Side-chain replacements in a minibinder against ribosomal protein uL23

An arginine reaches out from a strand of the target, bacterial large ribosomal subunit protein uL23, and hydrogen-bonds to the backbone of a 92-residue minibinder. The binder's third and fourth helices cover this strand and the hydrophobic surface beside it. All structures and binding effects described here are computed, and none has been measured.

Target sequence: MKKTVFEIIRRPIVTEKSNYLSSYHNQYVFEVDKRATKTAIREAIETIFDVKVDRVNTMLVPAKQSRNLRNRQMRTRSSAYKKAIVTLAEGERIPIFEGVE

Starting binder sequence: SRSDREVVILQAKRFLRALRAEPDQNENVREMIRLTREIIDLVERGASVDDVMRVARRLFGVFAKAEDLSERAEDHFFRLIKAVFKFYRRQQ

Predicted complex (target, then binder):
Amino acid sequence: MKKTVFEIIRRPIVTEKSNYLSSYHNQYVFEVDKRATKTAIREAIETIFDVKVDRVNTMLVPAKQSRNLRNRQMRTRSSAYKKAIVTLAEGERIPIFEGVE
Amino acid sequence: SRSDREVVILQAKRFLRALRAEPDQNENVREMIRLTREIIDLVERGASVDDVMRVARRLFGVFAKAEDLSERAEDHFFRLIKAVFKFYRRQQ
């Protein structure tokens, strides 16, 4: 019935923008289960990374329109997904994000 | 500690099993298999936590680029990451 903390976080989002957020704003971006609450996301991040979370902001990212004709393949996230921006408490960081790419 | 090392190896082997069950054995999956085996080798040889973290960071980068992984593989990835972080933190 209930998803475990390991099923709440789907994948990290690593882009130029997300790297900026982690470098300068102590914010980390993840794709998360669509049904996950902010509380569930906080618990998952705190459990997996052993950090304290200050704030979680979520948004639903709509299905890709920029992917046009390629959407009929089974690849790439053509469907809507939930994105979480996780702000860590002061002095906390997730070192594994450093140097990704 | 010894138990933290054992947990890393256990979770890495579980992640390998999940990766090998992936229906699409693409380059990202094959690279994650190689890196996960390297983590096991490093931990078994008593390599430093910094060496393990360096390989785990590379694994994290490949995972971030991988698409269409099963939920089981994603689940086991984060179980491995948790084990590595605990091992890393306990050495500080």
């Amino acid at each position: 019935m209930k998803k475990t903390v390991f099923e709440i976080i789907r994948r990290p989002i690593v882009t130029e923008k997300s790297n900026y957020l982690s470098s300068y704003h102590n914010q980390y971006v993840f794709e998360v289960d669509k049904r996950a609450t902010k509380t569930a996301i906080r618990e998952a991040i705190e459990t997996i990374f052993d950090v304290k979370v200050d704030r979680v902001n979520t948004m639903l990212v709509p299905a890709k329109q920029s992917r046009n004709l390629r959407n009929r393949q089974m690849r790439t996230r053509s469907s809507a997904y939930k994105k979480a921006i996780v702000t860590l408490a002061e002095g906390e960081r997730i070192p594994i994000f450093e140097g990704v790419e | 500690s010894r138990s933290d090392r054992e947990v890393v190896i256990l979770q890495a082997k579980r992640f390998l099993r999940a990766l090998r069950a992936e229906p699409d054995q693409n380059e990202n999956v094959r690279e994650m298999i190689r890196l996960t085996r390297e983590i096991i080798d490093l931990v078994e040889r008593g390599a430093s936590v910094d060496d393990v973290m360096r390989v785990a960071r590379r694994l994290f980068g490949v995972f971030a680029k991988a698409e269409d992984l099963s939920e089981r593989a994603e689940d086991h990835f984060f179980r491995l990451i948790k084990a590595v972080f605990k091992f890393y933190r306990r050495q500080q």

Each mutant carries one replacement in the binder and is compared with the baseline, the best design so far.

Mutant 1. The replacement p.Phe78Trp enlarges a helix 4 ring that rests on target Ile9, Arg10, Arg11 and Ile48. The predicted effect is strongly positive, and the mutant becomes the baseline. Tryptophan hydrogen-bonds to the target backbone at Ile9 and Arg10 and extends the packing to Pro12, Phe30 and Phe49. The indole probably suits this site because it combines a broad nonpolar face with an NH donor, which phenylalanine lacks.

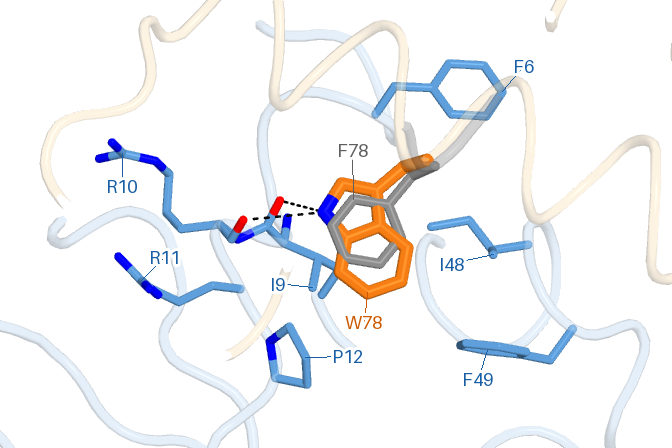
The p.Phe78Trp site, with the old side chain gray, the new one orange, and target residues including Ile9, Arg10 and Phe49 blue. These views use one predicted model apiece and draw its polar contacts as dashes; the text follows the consensus of the predictions, so the two can differ.

Mutant 2. In p.Arg89Ala, helix 4 loses a long, charged side chain that only grazes target Phe49, Asp50, Val51, Glu92 and Arg93. The predicted effect is strongly negative, so Arg89 stays. The mutant cannot be placed reliably on the target. Attraction to the nearby acidic residues may matter, but such light contacts do not explain so large a loss.

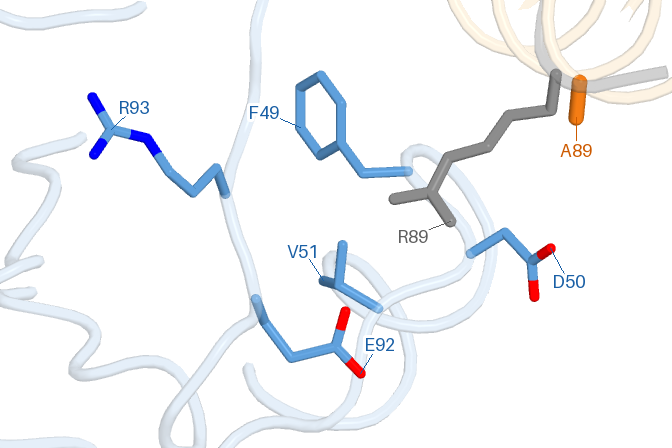
The p.Arg89Ala mutant laid onto the baseline pose, near target Phe49, Asp50 and Glu92.

Mutant 3. On helix 3, p.Phe60Val removes a ring lying against target Pro12, Ile96 and Phe97. With a positive predicted effect, Val60 enters the baseline. It touches target Phe97 and Val100, while binder Met53 and Ala56 gain contacts with target Pro95 and Ile96, respectively. The helix may settle differently against this segment, so the benefit could be indirect.

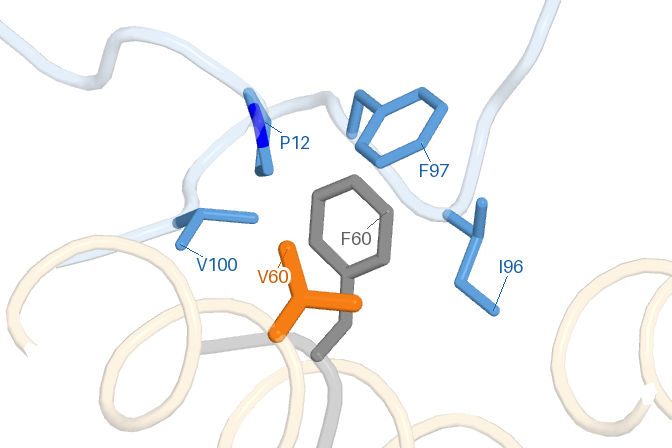
The p.Phe60Val site with target Pro12, Ile96, Phe97 and Val100.

Mutant 4. The replacement p.Val60Leu lengthens the side chain that meets target Phe97 and Val100. The predicted effect is neutral, and valine is retained. Leucine also reaches target Pro12 and Ile96, but the new contacts of binder Met53 and Ala56 disappear. These gains and losses plausibly cancel.

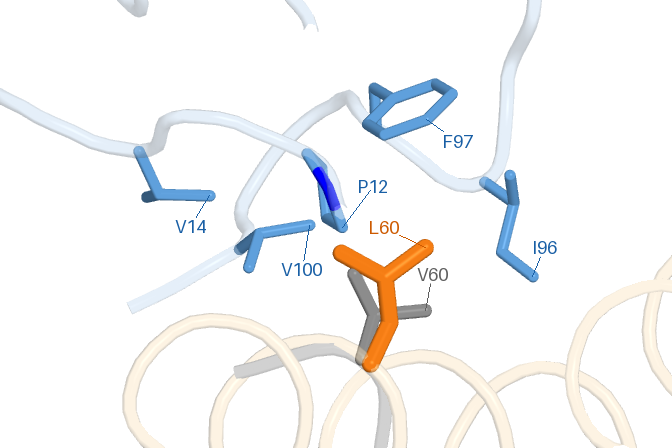
The p.Val60Leu site with target Pro12, Val14, Ile96, Phe97 and Val100.

Mutant 5. Binder Lys82, on helix 4, lies against target Phe6 and Ile48 and hydrogen-bonds to the backbone of Thr47; p.Lys82Arg preserves its charge. The predicted effect is negative, leaving lysine in place. Arginine keeps the packing but loses the hydrogen bond, which suggests that its broad guanidinium group fits less well than a compact amine.

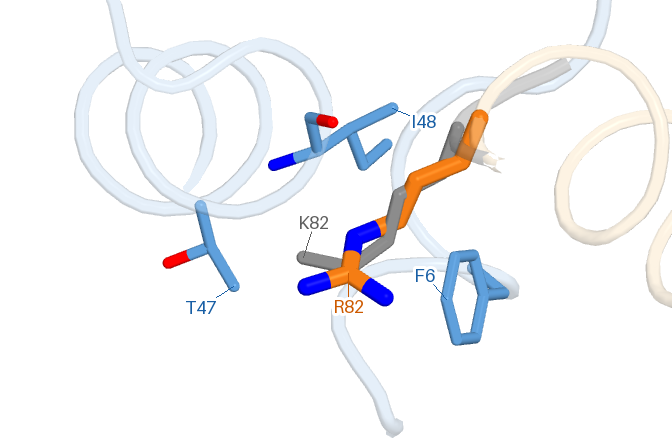
Target Phe6, Thr47 and Ile48 around p.Lys82Arg.

Mutant 6. With p.Val60Tyr, a hydroxyl-bearing ring replaces the valine beside target Phe97 and Val100. Here the predicted effect is negative, and the baseline stands. Tyrosine touches target Pro12, Ile96 and Phe97, as phenylalanine did, while binder Met53, Trp78 and Arg89 lose contacts. Its hydroxyl may be poorly accommodated among these nonpolar neighbours.

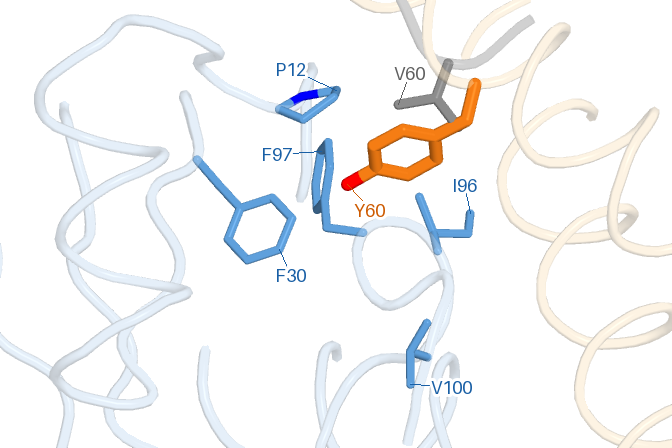
Target Pro12, Phe30, Ile96 and Phe97 around p.Val60Tyr.

Mutant 7. The replacement p.Ala64Met extends a helix 3 residue that sits against target Pro12 and Val14 and hydrogen-bonds through its backbone to Arg11. A strongly negative predicted effect keeps alanine in the baseline. Methionine preserves these contacts and adds target Val100, so the contacts alone do not explain the result. Crowding where the binder backbone approaches the target is one possibility.

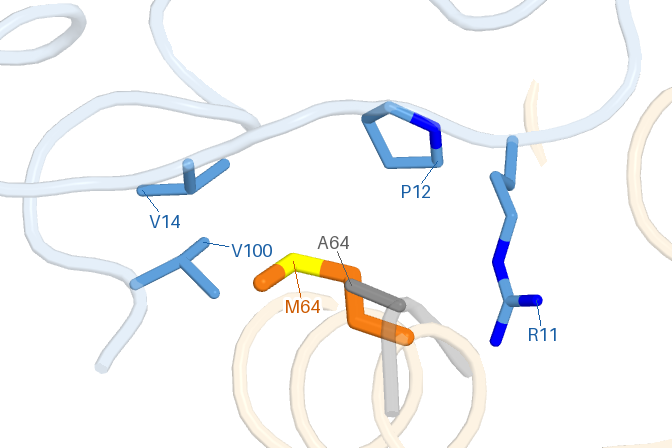
The p.Ala64Met site with target Arg11, Pro12, Val14 and Val100.

Mutant 8. On helix 4, p.Glu74Ser removes a carboxylate that forms a salt bridge with target Arg10. The predicted effect is negligible, and glutamate remains. Serine makes no persistent contact with the target. The bridge apparently contributes little, as is common when water competes for both charges.

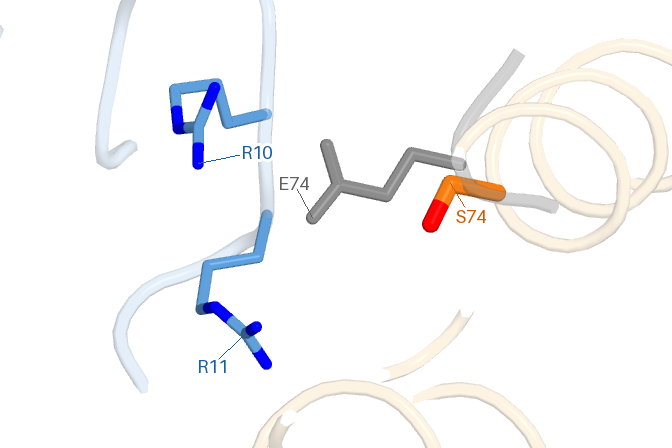
Target Arg10 and Arg11 beside p.Glu74Ser.

Mutant 9. Binder Asp75, also on helix 4, holds its negative charge close to that of target Glu7; p.Asp75Met substitutes an uncharged, flexible chain. The predicted effect is positive, and Met75 is carried forward. Methionine lies against target Phe6 and Glu7, and binder Glu74 gains a salt bridge to target Arg11. Both relief of repulsion and added packing may contribute.

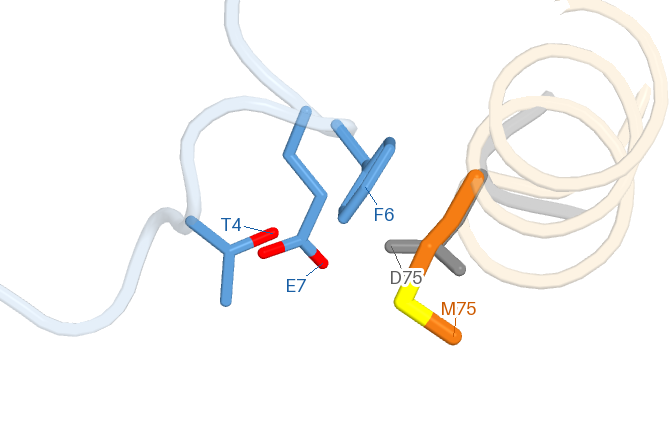
The p.Asp75Met site with target Thr4, Phe6 and Glu7.

Mutant 10. The replacement p.Ile81Val trims one carbon from a helix 4 side chain touching target Phe49 and Ile96. Its predicted effect is neutral, so isoleucine stays. Valine still meets Phe49 but no longer reaches Ile96, a contact that seems dispensable from this position.

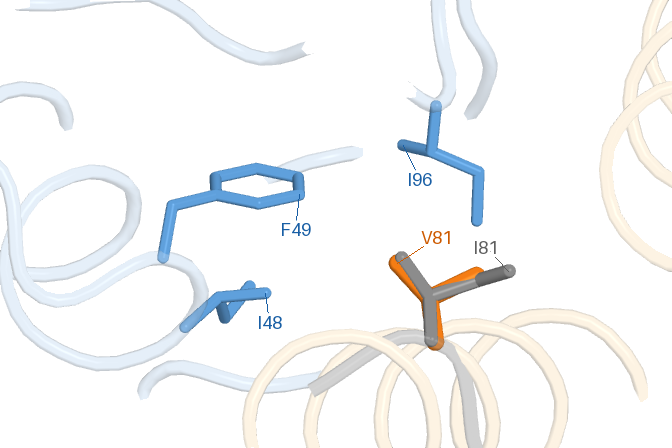
Target Ile48, Phe49 and Ile96 around p.Ile81Val.

Mutant 11. In p.Val60Phe, the original ring returns where valine contacts target Phe97 and Val100. The predicted effect is neutral, and Val60 is kept. Phenylalanine meets target Pro12, Ile96 and Phe97 at the expense of contacts made by binder Met53, Ala56 and Trp78. Valine's advantage in mutant 3 does not reappear now that Met75 is present. The contacts do not explain why, and the preference may be modest or dependent on context.

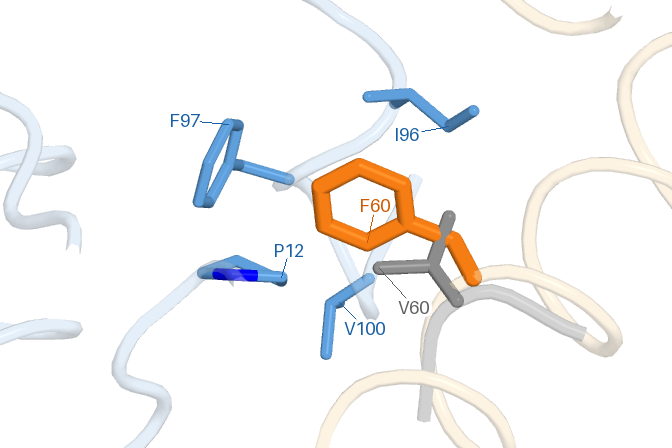
The p.Val60Phe site with target Pro12, Ile96, Phe97 and Val100.

Mutant 12. On helix 4, p.Phe85Thr puts a small polar residue in place of a ring resting on target Phe49, Ile94 and Pro95. The predicted effect is positive, making this the new baseline. Threonine touches only Phe49, but binder Arg89 gains a hydrogen bond to the backbone of target Arg93, and binder Lys82 meets target Thr47. Removing bulk may let these neighbours approach more closely.

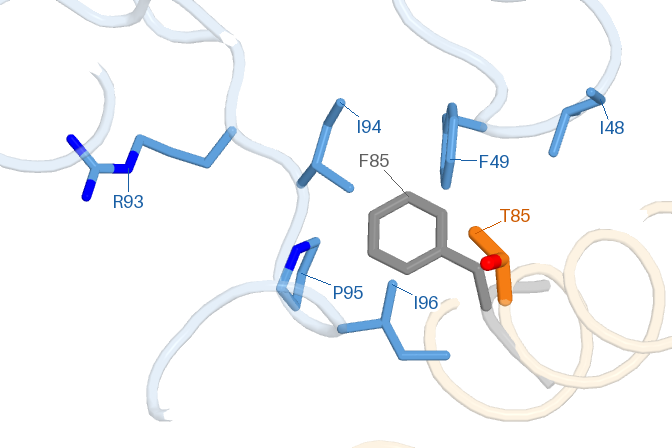
Target Phe49, Arg93, Ile94 and Pro95 around p.Phe85Thr.

Mutant 13. The replacement p.Lys82Val shortens and neutralizes the side chain spanning target Phe6, Thr47 and Ile48. The predicted effect is strongly negative, and lysine is retained. Valine keeps Phe6 and Ile48 but misses Thr47, and binder Met75, Trp78 and Thr85 also lose contacts. Taken with mutant 5, this suggests that lysine's reach and slender shape matter, since neither positive charge nor nonpolar packing suffices.

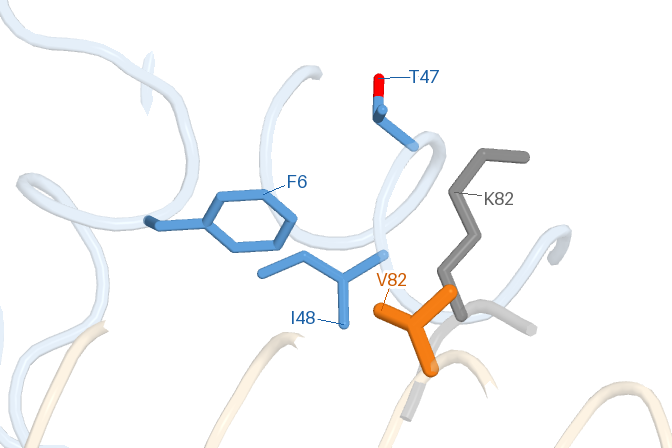
The p.Lys82Val site with target Phe6, Thr47 and Ile48.

Mutant 14. Binder Glu74 now both leans on target Arg10 and pairs with its charge; p.Glu74Ile makes the position nonpolar. The predicted effect is neutral, leaving the baseline unchanged. Isoleucine maintains the packing, while binder Glu71 takes up a salt bridge to Arg10 and may compensate for the lost one.

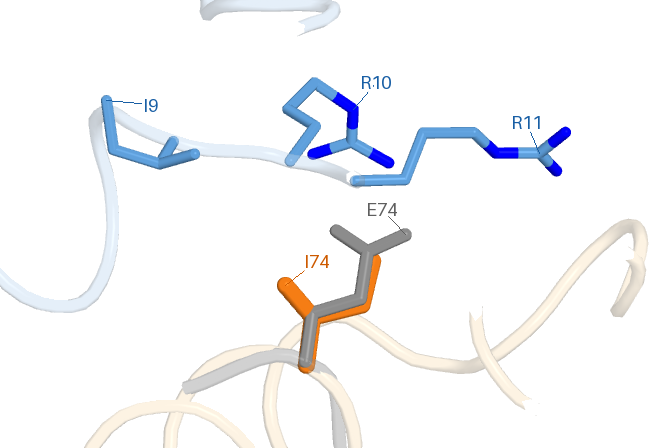
Target Ile9, Arg10 and Arg11 beside p.Glu74Ile.

Mutant 15. With p.Glu74Leu, the same partner of target Arg10 becomes a nonpolar residue branched farther from the backbone. Again the predicted effect is negligible, and Glu74 stays. Leucine rests on Arg10, and binder Glu71 supplies the salt bridge. Serine, isoleucine and leucine together point to a tolerant position.

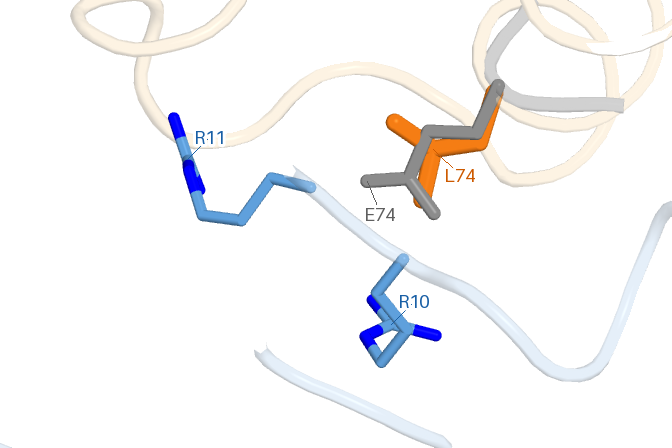
The p.Glu74Leu site with target Arg10 and Arg11.

Mutant 16. On helix 3, p.Ala56Val enlarges a small residue in contact with target Ile96. The predicted effect is neutral, so alanine remains. Valine only brushes Ile96, and binder Val60 and Ile81 lose their contacts with it, although Ile81 gains target Ile48. The added bulk seems to redistribute the packing without improving it.

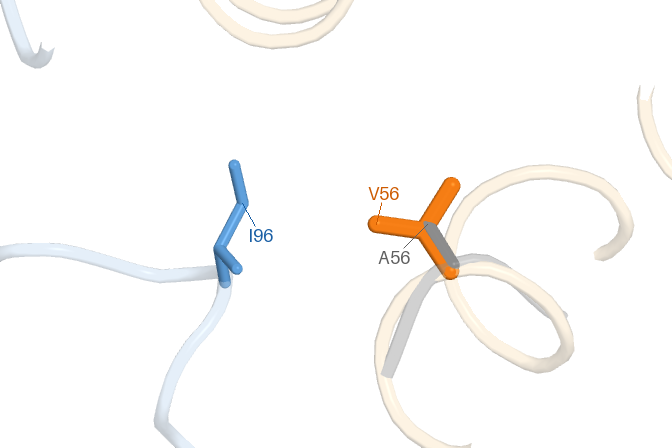
Target Ile96 beside p.Ala56Val.

The best design overall is mutant 12, which carries p.Phe60Val + p.Asp75Met + p.Phe78Trp + p.Phe85Thr. Relative to the start, the combined predicted effect is strongly positive, and the interface is modelled with confidence.

Final binder sequence: SRSDREVVILQAKRFLRALRAEPDQNENVREMIRLTREIIDLVERGASVDDVMRVARRLVGVFAKAEDLSERAEMHFWRLIKAVTKFYRRQQ

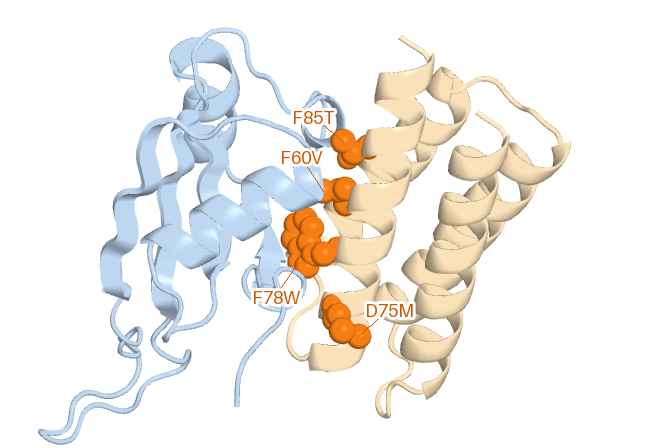
The final complex, with the target pale blue, the binder pale orange, and side chains that differ from the start as orange spheres.

Against uL23, the predictions favor a tryptophan at binder position 78 that hydrogen-bonds to the target backbone at Ile9 and Arg10 while packing among Pro12, Phe30 and Phe49. Along the same helix, they favor methionine over aspartate at 75, opposite target Phe6 and Glu7, and threonine over phenylalanine at 85. They also favor keeping lysine at 82 and arginine at 89, whose importance is easy to miss from its light initial contacts.

On helix 3, binder Met53, Ala56, Arg57 and Val60 cover the target segment from Pro95 to Val100, while the small Ala64 presents its backbone to target Arg11. Binder position 60 accepts valine, leucine or, in the later baseline, phenylalanine. Position 74 needs no charge, and 56 and 81 tolerate valine. For predicted binding, the choices to avoid are methionine at 64, tyrosine at 60, a negative charge at 75, arginine or valine at 82, and alanine at 89.